# Fitting an antibody to a hydrophobic helix and its acidic neighbours

How does a binder cover exposed hydrophobic side chains while accommodating the charges beside them? This site on a STAS/SEC14 domain-containing protein from Sphingomonas chungangi poses that problem, with a helix rich in leucine and methionine flanked by acidic loops. All structures and binding effects here are model predictions, and experiments might show something different.

The target, possibly one domain of the protein: MIERVWDEETGIIYVSGLGEWTQADVDDHYSALRRMIGDLRREGKPIRVLSDISQATRQGYAREEHILTQMRRTFRAGDRVAMVTAGASDKAYVRSIVTGLDIAVFASKLPAEMWLLLDEVGAPPPSP

The starting antibody Fv: VH: QVQLVQSGAELKKPGSSVKVSCKASGYNLERAIFNWVKQAPGQGLEWIGRIFRLNGKTHYNQDFKDKATLTVDKSTNTAYMELSSLRSEDTAVYYCARLLAYVLYDWGQGTLVTVSS VL: DIQMTQSPSTLSASVGDRVTITCKASENVDIYLSWYQQKPGKAPKLLIYGISYLLTGVPSRFSGSGSGTDFTLTISSLQPDDFATYYCGQSKGPPITFGQGTKVEVK

Numbering runs sequentially along each chain. Antibody residues are marked heavy-chain or light-chain, and all others belong to the target.

At the outset, the heavy-chain CDR-H3 loop and several light-chain residues cover the helix around L110, P111, M114 and L117. CDR-H1 and CDR-H2 reach the loop bearing E8 and E9. Each variant is built on, and compared with, the best design so far.

## Light-chain Y53N

What happens when a CDR-L2 tyrosine becomes a small amide?

Prediction: The swap is expected to reduce affinity sharply. Light-chain Y53 hydrogen-bonds to S108 and rests against P111 and P128. Asparagine is shorter and has no ring to lay against proline, but the variant has no reliable pose, so the cause remains uncertain. The starting design stays.

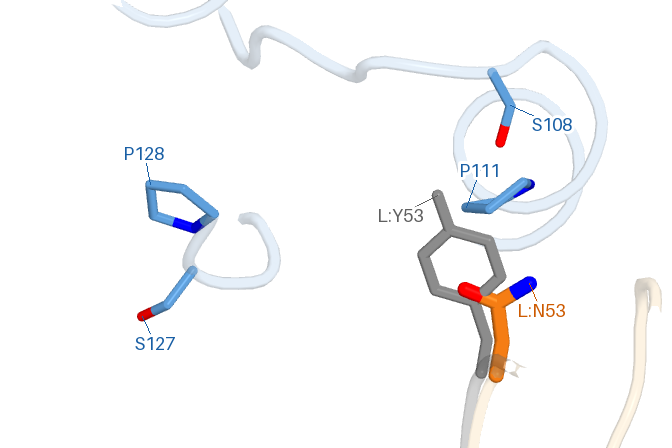
Light-chain Y53N near S108, P111 and P128, with the old side chain gray, the new one orange and target residues blue. Throughout, dashed lines are the polar contacts of just the one model drawn; some don't hold up in repeat predictions, and the text doesn't count them.

## Light-chain I31E

How does an acid fare in place of a CDR-L1 isoleucine?

Prediction: This change is expected to enhance affinity, and it carries forward. Isoleucine packs against L110, whereas glutamate only grazes L110 and S108. Elsewhere, heavy-chain R98 gains a salt bridge to D119, while heavy-chain N28 loses its backbone hydrogen bond to L117 and its contact with D119. The local contacts do not explain the gain, though a position at the interface's edge may suit a side chain that likes water.

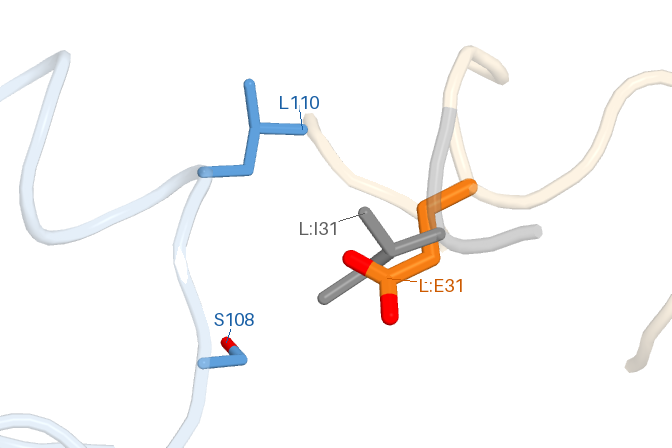
Light-chain I31E beside S108 and L110.

## Heavy-chain F52I + L54Y + L100G + Y102R

What follows from changing CDR-H2 and CDR-H3 together?

Prediction: A large reduction in affinity is expected, so the swaps are dropped. Heavy-chain I52 packs on E9, which phenylalanine only brushed, and heavy-chain Y54 hydrogen-bonds to the E8 backbone where leucine packed. Heavy-chain R102 forms a salt bridge with E113, which tyrosine scarcely reached.

However, heavy-chain G100 gives up leucine's packing on M114 and L117 and merely skims V121. The pose shifts, E9 changes partners and the D119 salt bridge disappears. The new polar contacts may not repay the lost hydrophobic cover, although no single swap can be blamed.

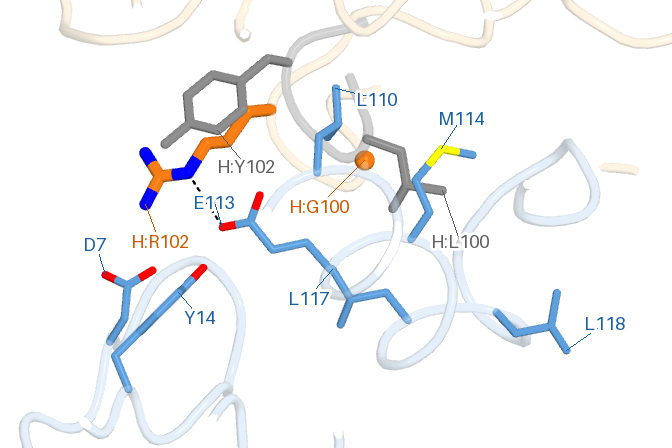
Heavy-chain L100G + Y102R with nearby L110, E113, M114, L117 and L118.

## Heavy-chain L100K

What does lysine do in place of this CDR-H3 leucine?

Prediction: Affinity is expected to fall steeply, and leucine is retained. Heavy-chain L100 lies against M114 and L117, while the lysine variant finds no dependable binding arrangement. Pressing a charge onto those nonpolar side chains probably costs it water without supplying a partner.

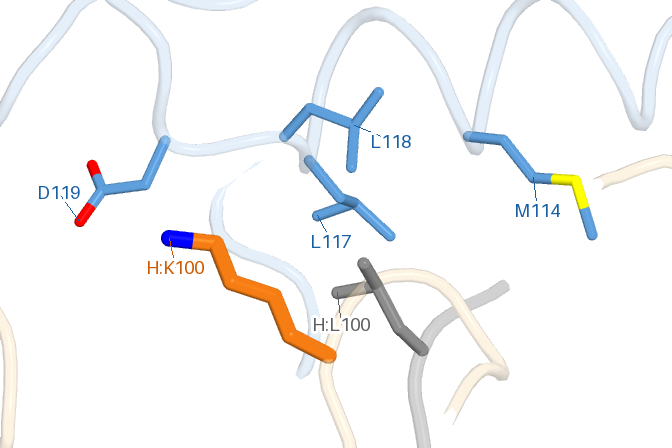
Heavy-chain L100K near M114, L117, L118 and D119.

## Heavy-chain Y102H

How does a smaller ring behave further along CDR-H3?

Prediction: Histidine is expected to enhance affinity and joins the best design so far. Tyrosine only lightly touches L110 and E113, but histidine settles against L110. The compact ring may fit this part of the helix more easily.

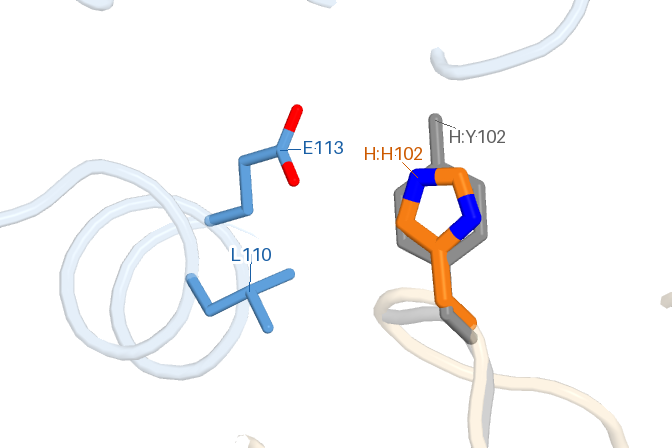
Heavy-chain Y102H beside L110 and E113.

## Light-chain Y53N, with light-chain E31 and heavy-chain H102

What does asparagine do in this updated background?

Prediction: Affinity is expected to stay about the same, and the swap is not adopted. The hydrogen bond to S108 goes, but asparagine keeps the packing on P111. That bond therefore seems dispensable here, and the effect of this swap appears to depend on the rest of the antibody.

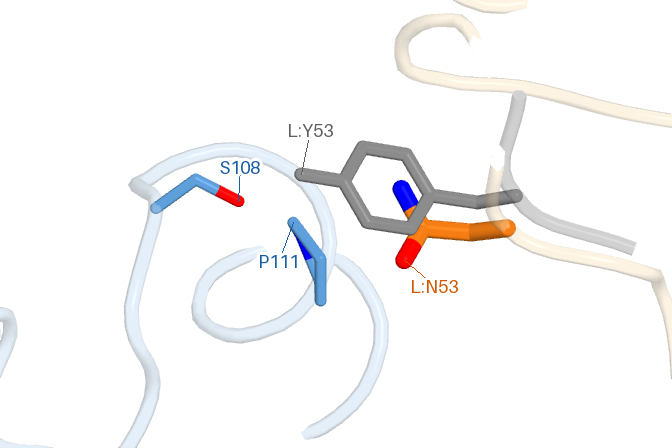
Light-chain Y53N next to S108 and P111.

## Heavy-chain Y27R + light-chain E31D + Y49R + Y53N

What if three tyrosines give way to charged or polar residues and an acid is shortened?

Prediction: The combination is expected to reduce affinity greatly and is set aside. Beforehand, heavy-chain Y27 touches V121, light-chain E31 touches L110, and light-chain Y53 meets S108 and P111. Light-chain Y49, a framework residue, spans L110, P111 and M114. Afterwards no credible pose emerges. Arginine facing that hydrophobic patch is a plausible problem, but the effects cannot be separated.

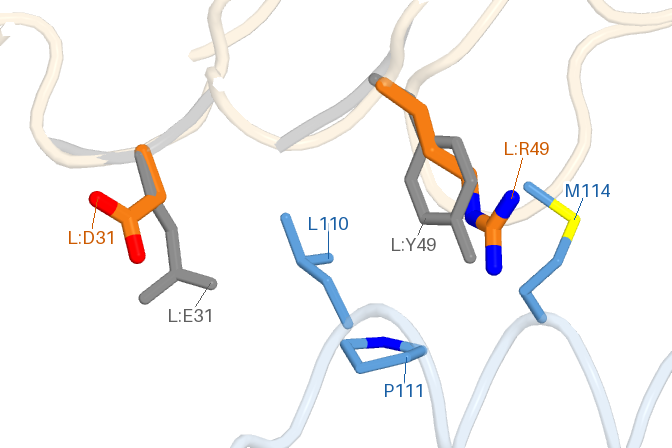
Light-chain Y49R + E31D near L110, P111 and M114, with the variant laid onto the earlier design's pose.

## Heavy-chain F52G + L100Y + light-chain Y32D + Y49F

How does the interface respond when its aromatic rings are redistributed?

Prediction: Expected affinity drops markedly, leaving the best design so far unchanged. The variant cannot be placed with confidence. Glycine removes the heavy-chain ring against E9, and aspartate puts a charge where light-chain Y32 covered L110. Heavy-chain Y100 adds bulk where leucine met M114 and L117, while light-chain F49 removes a hydroxyl from the ring spanning the helix. Any of these could contribute.

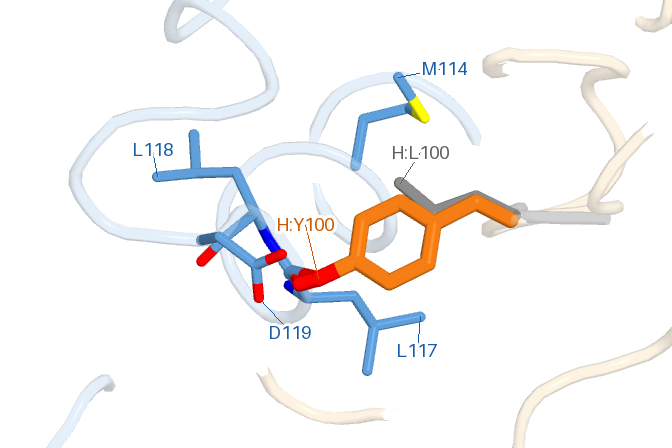
Heavy-chain L100Y near M114, L117, L118 and D119.

## Light-chain S52T

What comes of adding a methyl group in CDR-L2?

Prediction: No appreciable change in affinity is expected, and serine stays. Neither residue contacts the target consistently, which fits a neutral result, although heavy-chain N28 picks up packing on D119.

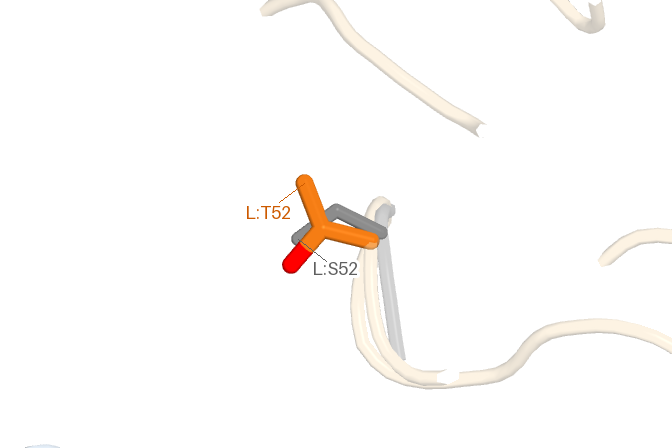
Light-chain S52T, with no target residue close enough to draw.

## Light-chain S52T + L55V + G93K + P94Y

What if that threonine comes with another CDR-L2 swap and two in CDR-L3?

Prediction: Together they are expected to enhance affinity, and all four carry forward. None of these positions holds a steady target contact before or after. Instead, E9 trades its salt bridge with heavy-chain K57 for one with heavy-chain R50 and gains packing from heavy-chain I33. The effect may be indirect, through loop shape or chain pairing. Threonine alone made little difference, and the other swaps' shares are unknown.

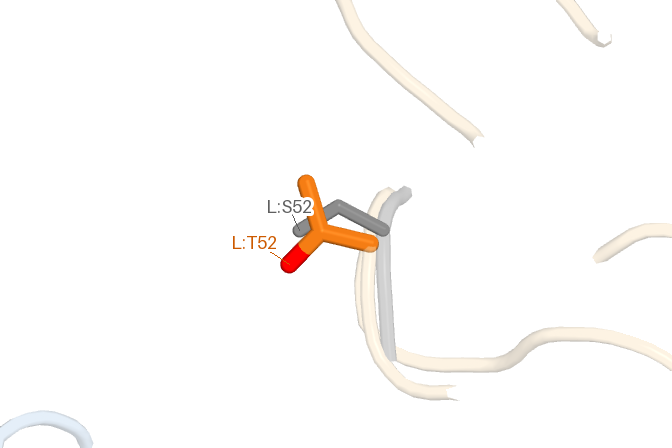
Light-chain S52T, with no target residue within drawing range.

## Light-chain Y53N, with the remodelled light chain

How does asparagine fare beside these new neighbours?

Prediction: Expected affinity is essentially unchanged, so tyrosine remains. The S108 hydrogen bond is lost and contact with P111 becomes faint, while heavy-chain N28 gains a hydrogen bond to D119. This background, too, seems able to spare the ring.

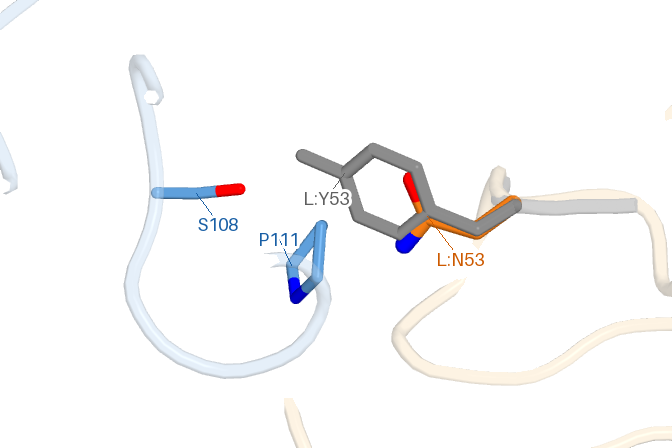
Light-chain Y53N beside S108 and P111.

## Light-chain Y49M

What does a flexible hydrophobic side chain do in place of this framework ring?

Prediction: Methionine is expected to reduce affinity and is not kept. Tyrosine covers P111 and M114, whereas methionine reaches M114 and L118. Heavy-chain L100 also loses its packing on M114 and L117, and heavy-chain Y27 leaves D119. The flat ring may both cover the proline and help seat the helix against CDR-H3.

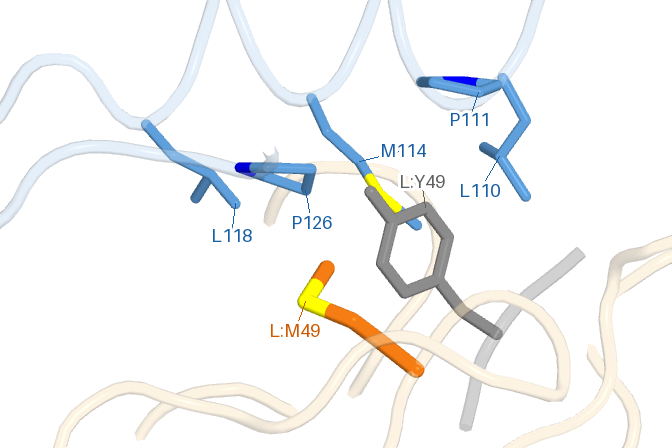
Light-chain Y49M among L110, P111, M114 and L118.

## Heavy-chain V103A

What happens when a CDR-H3 valine is trimmed?

Prediction: The expected result is reduced affinity, so valine stays. It only brushes M114, and alanine makes no lasting contact. Yet neighbouring heavy-chain H102 loses its packing on L110, suggesting that valine supports the shape of the loop.

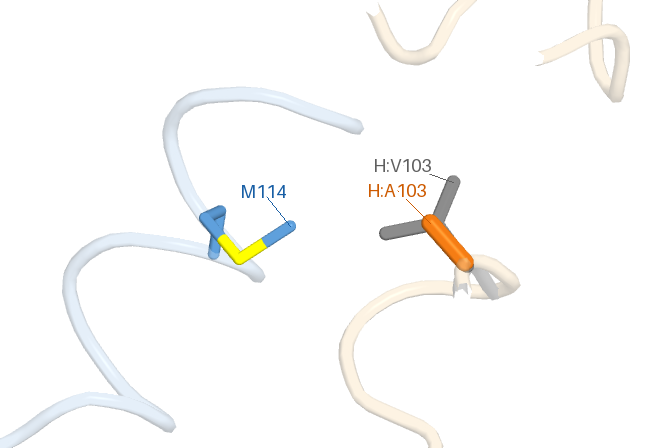
Heavy-chain V103A near M114.

## Light-chain Y49V

How does a short, branched side chain compare with the framework tyrosine?

Prediction: Valine is expected to reduce affinity and is discarded. It packs on L110 and M114 but, like methionine, gives up the tyrosine's contact with P111. Hydrophobicity alone seems insufficient here without the ring's breadth.

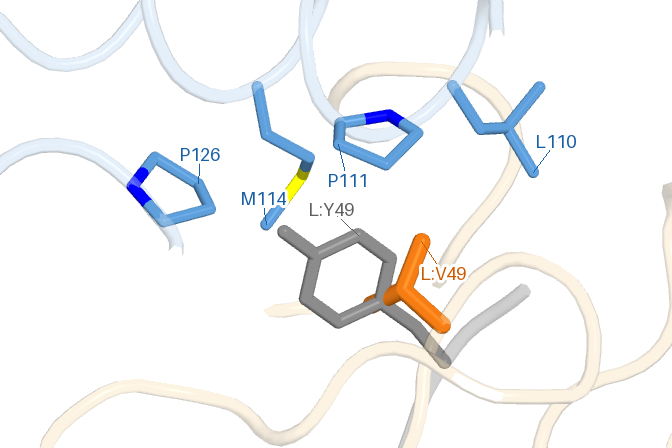
Light-chain Y49V near L110, P111 and M114.

## What this target wants from a binder

The best design overall carries heavy-chain Y102H and light-chain I31E + S52T + L55V + G93K + P94Y. It is expected to have much higher affinity than the start, though its modelled interface is only moderately certain.

Its sequence: VH: QVQLVQSGAELKKPGSSVKVSCKASGYNLERAIFNWVKQAPGQGLEWIGRIFRLNGKTHYNQDFKDKATLTVDKSTNTAYMELSSLRSEDTAVYYCARLLAHVLYDWGQGTLVTVSS VL: DIQMTQSPSTLSASVGDRVTITCKASENVDEYLSWYQQKPGKAPKLLIYGITYLVTGVPSRFSGSGSGTDFTLTISSLQPDDFATYYCGQSKKYPITFGQGTKVEVK

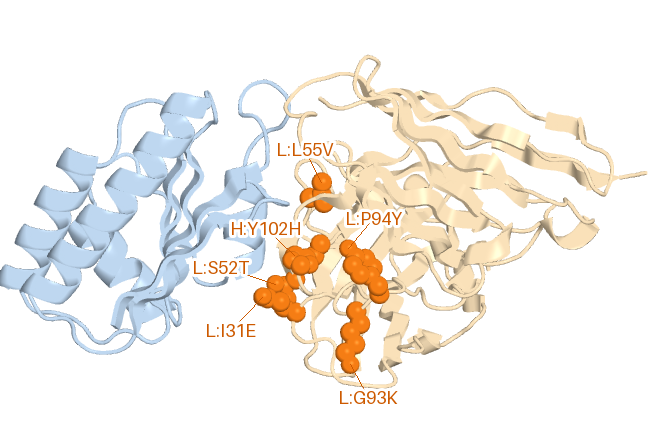
The final complex, with the target pale blue, the antibody pale orange and side chains that differ from the start as orange spheres.

The predictions favor close, uncharged cover over the helix. Heavy-chain L100 supplies an aliphatic side chain for M114, L117 and L118, flanked by heavy-chain A101 and Y105. Light-chain Y49 lays a broad ring over P111 and M114. Near L110, they prefer a compact ring at heavy-chain 102, apparently supported by heavy-chain V103, and glutamate over isoleucine at light-chain 31.

At the acidic loop, heavy-chain R50 pairs with E9, heavy-chain I33 and F52 pack against it, and heavy-chain R31 bonds to the E8 backbone, though none is varied alone. Light-chain 53 tolerates asparagine in the improved backgrounds, but tyrosine is the safer choice.

The predictions argue against putting a charge at heavy-chain 100, replacing the light-chain Y49 ring with an aliphatic side chain, trimming heavy-chain V103, or trading hydrophobic cover on the helix for polar contacts around it.